Substitutions in a nanobody against a BON domain protein

The target was a BON domain protein from Planctomycetota.

Target sequence: MTLGNKTSDKTLLKNVERKLMQKCVGSVRISATVRSGDATITGTLRHEHERKPIVRCVAAVQGIRRVVDQLRVAEKINPNG

Starting nanobody, numbered sequentially along the chain: ELQLVESGGGLVQAGGSLTVSCAASGDTSGIQIAGWSRQAPGKERELVAEIDSGGYKDYADTVKGRFTISRDNAKNTLYLQMNSLKPEDTAMYYCAAWVLSGSRIYKRHWGQGTQVTVSG

Predicted structure:
């Protein structure tokens, strides 16, 4: 496979991280990885409504083609649910 | 398959107005975010406006107050009303949609674009 000049996963990841810092700043703990333009987002949300803004931030990065959302909602520890 | 077809582009004088449309066909039920991006020659494609499934709208700073995104769910059509157009708004305007498929996988689909040219 011959590759031309494409934005590297490392550069895409840096852009994703920058976008999250600029637009989705807060106490939410989020990690991203990028492989071949596919961004995978992991981490902890305090509330479900925080999910969409984070997905939108990552989706806005030029060159990202697919977002795999693995975010989960953090809850107070409650052994009996 | 989801398909996106833009229309409504053209030549307009500076200060004028234009509406571009994006008709969605095929499997539209999974669309979660839809929007407009633009690309001028020699520049990177940039996001212009987005609307999500809950109706929340977001705009690039360079177009706030001048552009309005909207949609007609009955017609599966996305609109961008562009007012107070400037020569720097000249670009190919692309419709995009992020579709949820499977468990929390979002995949982006692009249209072919419609040219907007603003002469001053």
């Amino acid at each position: 496979m011959t590759l031309g000049n494409k934005t590297s996963d490392k550069t895409l990841l840096k852009n994703v991280e920058r976008k999250l810092m600029q637009k989705c700043v807060g106490s939410v703990r989020i990690s991203a990885t990028v492989r071949s333009g596919d961004a995978t987002i992991t981490g902890t949300l305090r509330h479900e409504h925080e999910r969409k803004p984070i997905v939108r931030c990552v989706a806005a990065v030029q060159g990202i083609r697919r977002v795999v959302d693995q975010l989960r909602v953090a809850e107070k520890i409650n052994p009996n649910g | 398959e989801l398909q996106l077809v833009e229309s409504g582009g053209g030549l307009v004088q500076a200060g004028g107005s234009l509406t571009v449309s994006c008709a969605a066909s095929g499997d539209t039920s999974g669309i979660q975010i839809a929007g407009w991006s633009r690309q001028a020659p020699g520049k990177e494609r940039e996001l212009v406006a987005e609307i999500d499934s809950g109706g929340y709208k977001d705009y690039a700073d360079t177009v706030k107050g001048r552009f309005t995104i909207s949609r007609d769910n009955a017609k599966n059509t996305l609109y961008l009303q562009m007012n107070s157009l400037k020569p720097e708004d000249t670009a190919m305007y692309y419709c995009a949609a992020w579709v949820l498929s499977g468990s929390r996988i979002y995949k982006r689909h692009w249209g072919q674009g419609t040219q907007v040219t603003v002469s001053g």

Binding was never measured, and every structure and outcome described here was predicted by computation.

The first mutant, I33K in CDR1, was inferior by the score to the starting design, which remained the reference. Binder I33 had rested against target R56, whereas the lysine mutant could not be placed on the target with confidence. A positive charge next to that arginine was the likely difficulty.

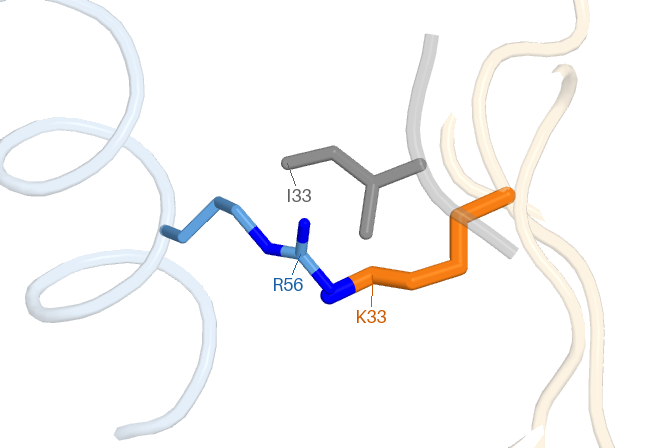
Binder substitution I33K beside target R56, with the old side chain in gray, the new one in orange and the target in blue. Here and below, any dashes link polar atoms that lie close in one sampled model; a bond that most other predictions lack is treated as absent in the text.

A34M, also in CDR1, was computed to be favorable and became the reference. Neither alanine nor methionine made steady contact with the target, so the interface did not explain the gain. This position usually faces the core of a nanobody, where a larger hydrophobic side chain may have supported the loop better.

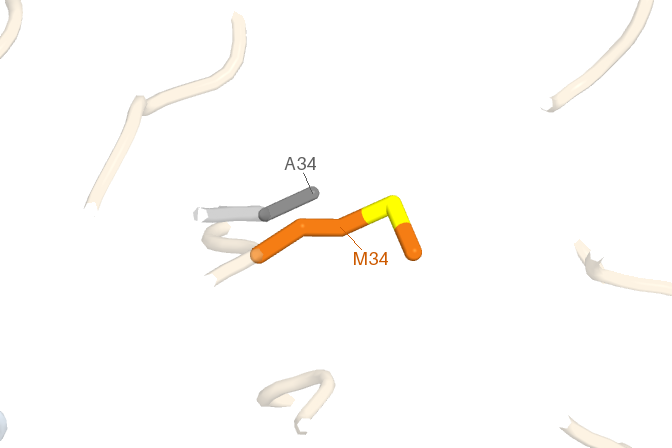
Binder substitution A34M, with no target residue near enough to draw.

In CDR3, I105M was far inferior by the score. The isoleucine had packed against target R66, and with methionine no reliable binding mode emerged. Both residues are hydrophobic, which suggested that the compact, branched shape of isoleucine mattered here.

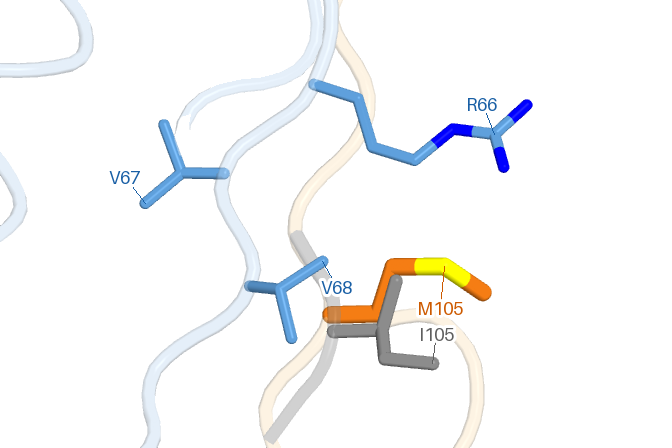
Binder substitution I105M with target R66, V67 and V68.

The next mutant combined G54A, W98Y and R108Y and was computed to be strongly unfavorable. In the reference, binder G54 had grazed target K52, and binder W98 had covered target A59, I64, R65, R66 and V67. Binder R108 had hydrogen bonded to the backbone of target I64, and had held target R65 through packing and a main-chain hydrogen bond. The mutant's placement was uncertain, and the loss could not be assigned to any one substitution.

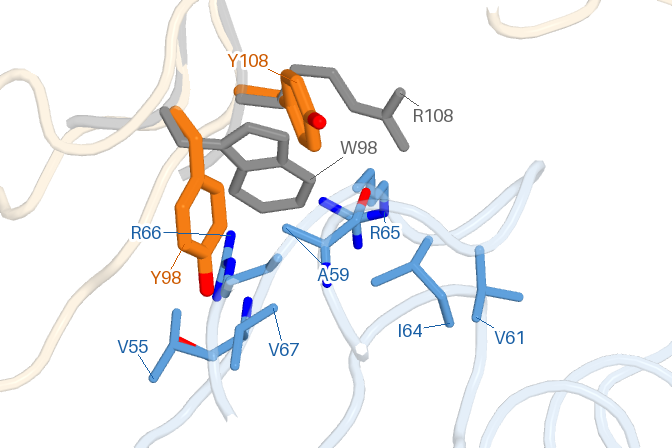
Binder substitutions W98Y and R108Y, overlaid on the reference pose, with target residues including A59, I64, R65, R66 and V67.

Y106F proved far inferior by the score. Binder Y106 had lain against target V55, V67 and D69, with a main-chain hydrogen bond to V67, but the phenylalanine mutant gave no dependable complex. Only the hydroxyl had been removed. It may have suited the polar surroundings near target D69, although the contacts showed no hydrogen bond to account for so large an effect.

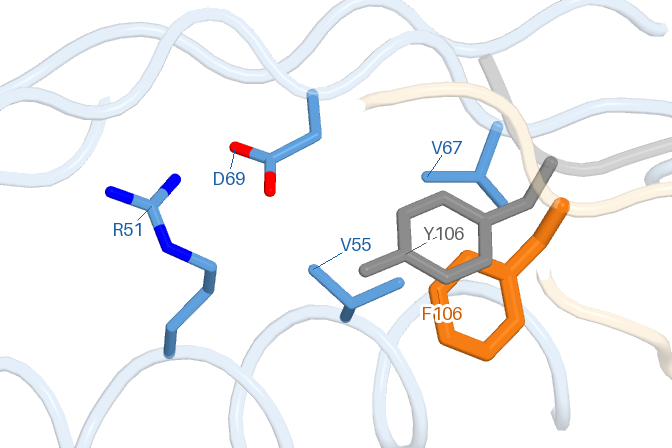
Binder substitution Y106F among target R51, V55, V67 and D69.

The substitution R104I was computed to be highly unfavorable. Binder R104 had sat close to the like charge of target R51, but it had also packed against target D69, paired with its backbone and hydrogen bonded to the backbone of target L71. With isoleucine, the nanobody had no well-defined position. Whatever repulsion was removed, the long polar side chain appeared to be worth more.

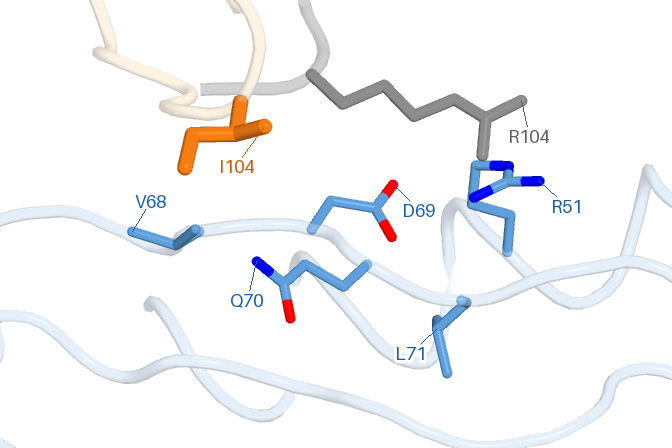
Binder substitution R104I with target R51, V68, D69, Q70 and L71.

By the score, I105T was inferior to the reference. Threonine packed against target R66 just as isoleucine had, and the penalty was milder than with methionine. Branching at the beta carbon, which favors an extended backbone, may have preserved the pose, while the smaller and more polar side chain probably packed less well.

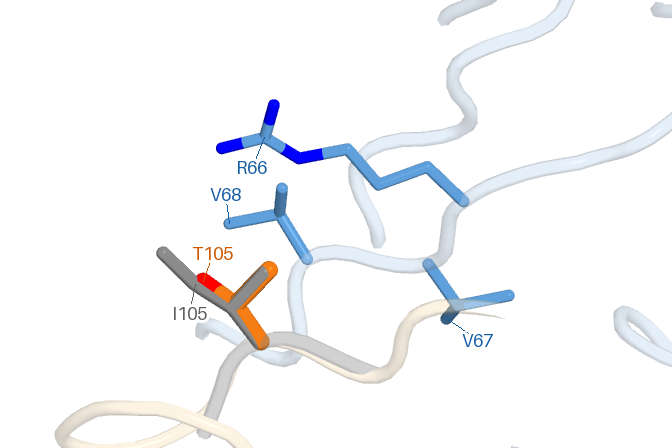
Binder substitution I105T alongside target R66, V67 and V68.

K107T was superior by the score and joined A34M in the reference. Binder K107 had pressed against target R66, bringing positive charges together, whereas threonine only brushed target R65 and R66. Elsewhere, binder S37 gained a hydrogen bond to target Q62. Relief of repulsion beside these arginines was a plausible reason for the improvement.

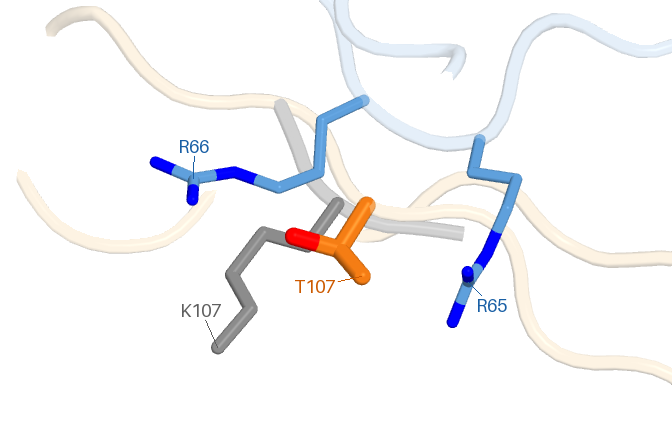
Binder substitution K107T next to target R65 and R66.

Together, I33F, D52Y and Y106D were computed to be very unfavorable. Binder I33 and D52 had both packed against target R56, with D52 forming a salt bridge to it, and binder Y106 had contacted target V55 and V67. No trustworthy arrangement was found for the mutant. Crowding around the arginine, removal of its acidic partner and a charge placed against the valines could each have contributed.

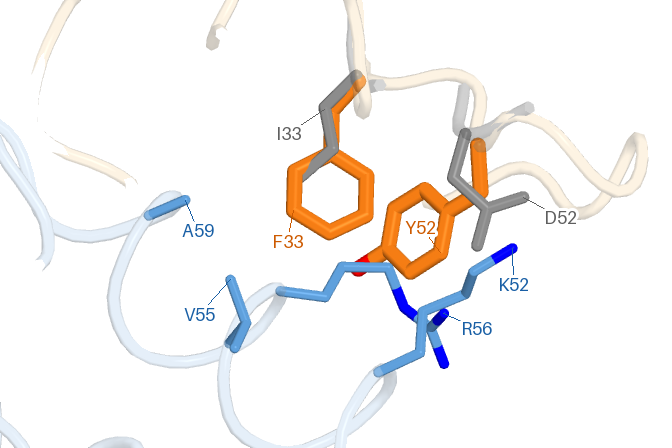
Binder substitutions D52Y and I33F, overlaid on the reference pose, with target K52, V55, R56 and A59.

The CDR3 mutant G102P came out far inferior by the score. Neither glycine nor proline had a lasting contact with the target, yet the interface shifted. Binder I105 gained packing against target V68, while binder S37 lost its hydrogen bond to target Q62 and binder D52 stopped packing against target R56. Proline restricts the backbone and may have changed how the loop seated the nanobody in this background.

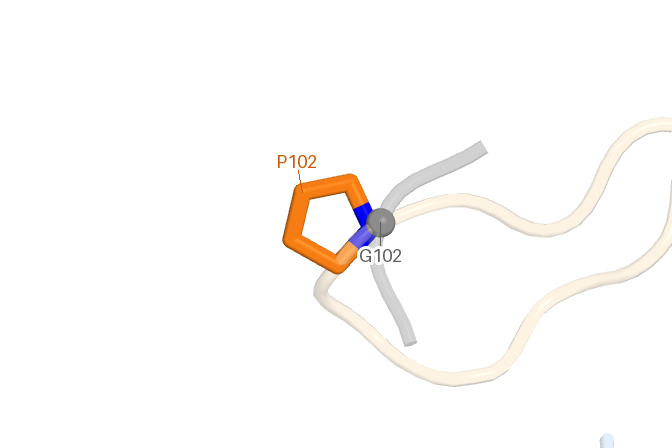
Binder substitution G102P, with no target residue within drawing distance.

For Y106Q, the computed effect was strongly unfavorable. The tyrosine had packed against target V55 and V67 and paired with the backbone of V67, and its replacement left the binding mode unresolved. Glutamine is polar at its tip but has no ring. Taken with Y106F, this suggested that the position needed both the ring and the hydroxyl.

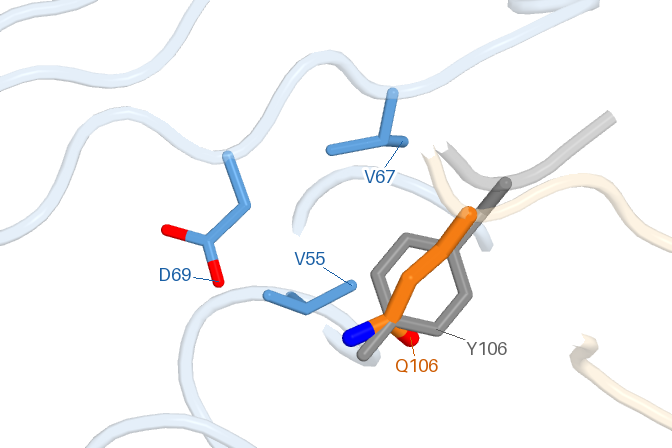
Binder substitution Y106Q facing target V55, V67 and D69.

A mutant carrying G54D, G102P and R108K was superior by the score, and all three substitutions passed into the reference. Where binder G54 had scarcely reached target K52, the aspartate packed against it and formed a salt bridge. Binder K108 kept the packing and main-chain hydrogen bond with target R65 but lacked the arginine's hydrogen bonds to the backbone of target A59 and I64. Binder P102 still made no steady contact. As with G102P alone, binder I105 gained target V68 and binder S37 lost target Q62.

The new salt bridge was the most evident explanation, but this mutant could not separate the contributions. It did show that a substitution predicted to be costly alone could be accommodated in combination with others.

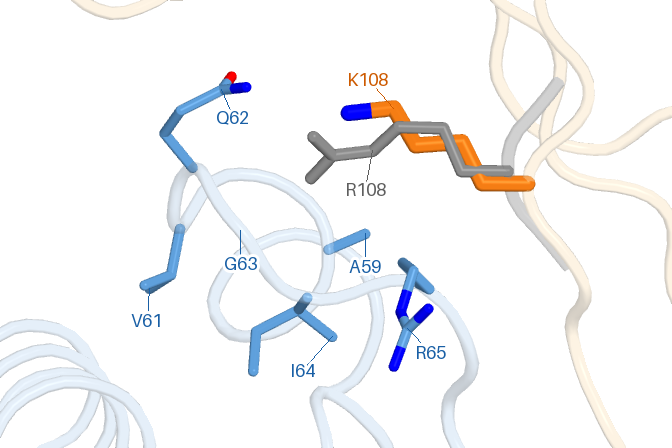
Binder substitution R108K with target residues including A59, Q62, I64 and R65.

Against this reference, I33E was far inferior by the score. The isoleucine had leaned on target R56, and although glutamate could in principle pair with arginine, no convincing complex was predicted. Since a charge of either sign had now done poorly, nonpolar packing seemed to be what this position supplied. Binder D52 already provided an acidic partner for that arginine.

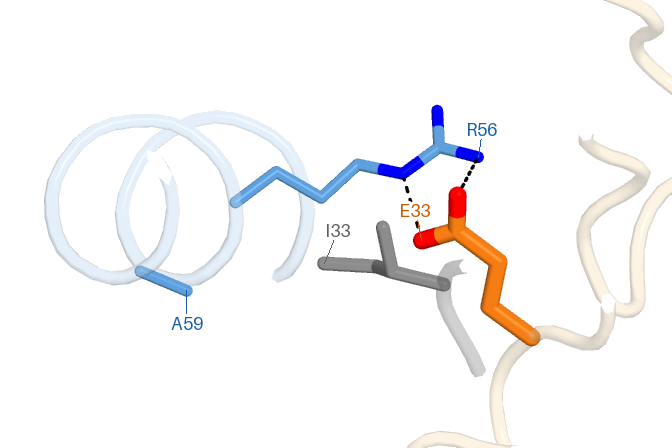
Binder substitution I33E near target R56 and A59.

On its own, W98Y was computed to be highly unfavorable. The tryptophan had spanned target A59 on the helix and the stretch from I64 to V67, whereas the tyrosine mutant could not be positioned reliably. The smaller ring probably could not fill the same space. This substitution might therefore have sufficed to cause the earlier loss with G54A and R108Y, though neither of those was tested alone.

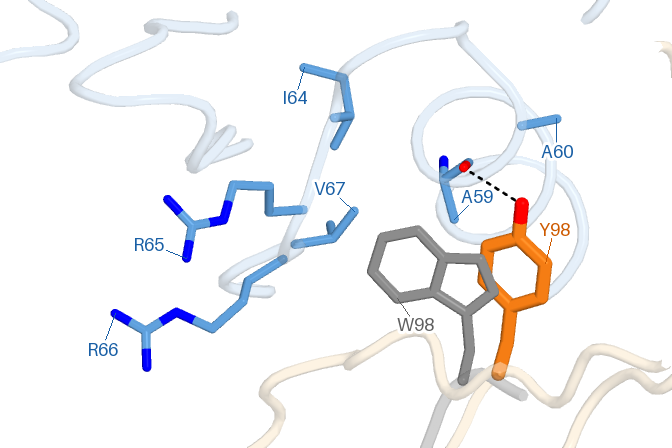
Binder substitution W98Y with target A59, A60, I64, R65, R66 and V67.

The combination of Q32D, W98M and R104K was far inferior by the score. Binder D32 turned a glancing contact with target K52 into a salt bridge. Binder K104 kept the packing and backbone pairing with target D69, and stayed near the like charge of target R51 without packing against it. Binder M98 reached only target A59, leaving I64 through V67. Elsewhere, binder K108 gained a hydrogen bond to the backbone of target A59, and binder D58 lost a salt bridge with target K23. Reduced packing at position 98 was a likely cause, in line with W98Y, but it was not isolated.

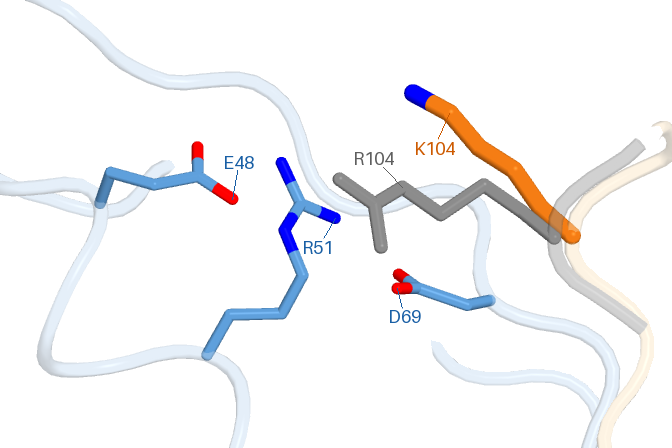
Binder substitution R104K with target E48, R51 and D69.

In CDR2, D54N was computed to be unfavorable. The aspartate's packing and salt bridge with target K52 gave way to a faint contact. Because asparagine is almost the same size but neutral, the comparison pointed to the value of the negative charge. It also supported a role for G54D in the earlier gain.

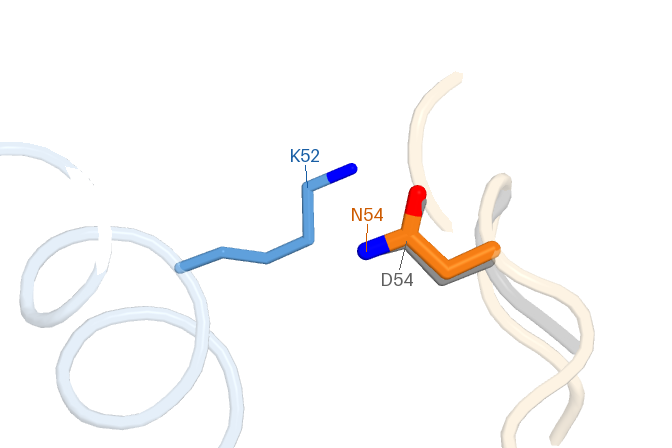
Binder substitution D54N beside target K52.

With Y56F, D58E and Y106W, the nanobody was far inferior by the score. Binder Y56 had packed against target R56, binder D58 had formed a salt bridge with target K23, and binder Y106 had lain on target V55, V67 and D69. Each substitution preserved aromatic or acidic character, yet the predicted complex was unreliable. The sensitivity of position 106 made Y106W a suspect, without excluding the other two.

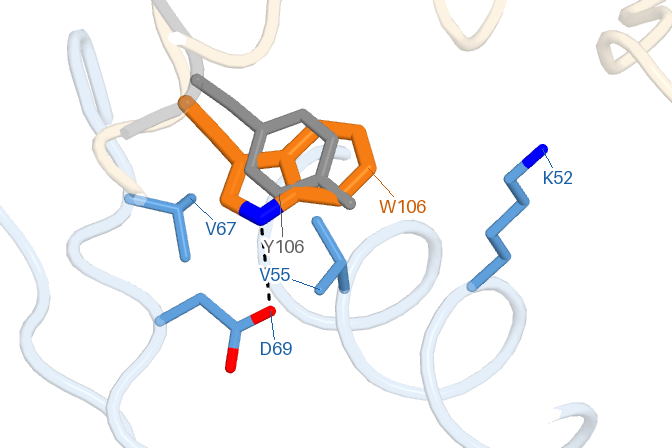
Binder substitution Y106W with target K52, V55, V67 and D69.

Y106R was computed to be strongly unfavorable, and the reference was kept. The tyrosine's packing against target V55, V67 and D69 and its backbone bond to V67 were replaced by an ill-defined binding mode. Arginine might have paired with target D69, but a flexible, charged chain was presumably a poor cover for the valines on an already basic surface.

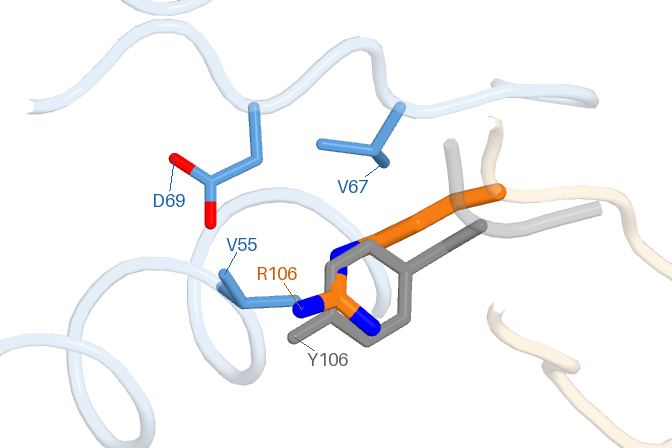
Binder substitution Y106R, overlaid on the reference pose, with target V55, V67 and D69.

The best design overall carried A34M, G54D, G102P, K107T and R108K. It was far superior to the starting nanobody by the score, and its interface was predicted with confidence.

Final sequence: ELQLVESGGGLVQAGGSLTVSCAASGDTSGIQIMGWSRQAPGKERELVAEIDSDGYKDYADTVKGRFTISRDNAKNTLYLQMNSLKPEDTAMYYCAAWVLSPSRIYTKHWGQGTQVTVSG

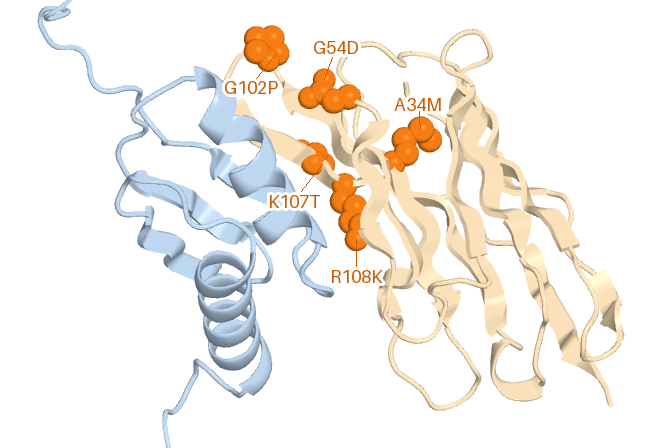
The final complex, with the target in pale blue, the binder in pale orange and the side chains that differ from the start as orange spheres.

The predictions favored a binder whose CDR3 ran along the target from R65 to D69, with the backbones of binder residues 104, 106 and 108 hydrogen bonded to target D69, V67 and R65, respectively. They preferred tryptophan at binder position 98, between the target's helix and strand, and tyrosine at 106, over target V55 and V67. Isoleucine was the best residue tried at 105, and arginine was preferred to isoleucine at 104. Either arginine or lysine at 108 kept the backbone pairing.

Around this core, the predictions favored matching the target's positive charge. Binder D52, D54 and D58 paired with target R56, K52 and K23, respectively, and neutral threonine at 107 did better than lysine beside target R66. Binder I33 and Y56 packed against target R56, and binder S53 hydrogen bonded to target K52. Framework residues R45 and L47 rested on target Q62 and A60, while methionine was preferred at binder position 34 without any steady contact.

The changes to avoid, according to these predictions, were a charge of either sign at binder position 33, loss of the charge at 54, a smaller side chain at 98 and any of the tested replacements for Y106, even phenylalanine. Proline at 102 was favored only as part of the combination with G54D and R108K.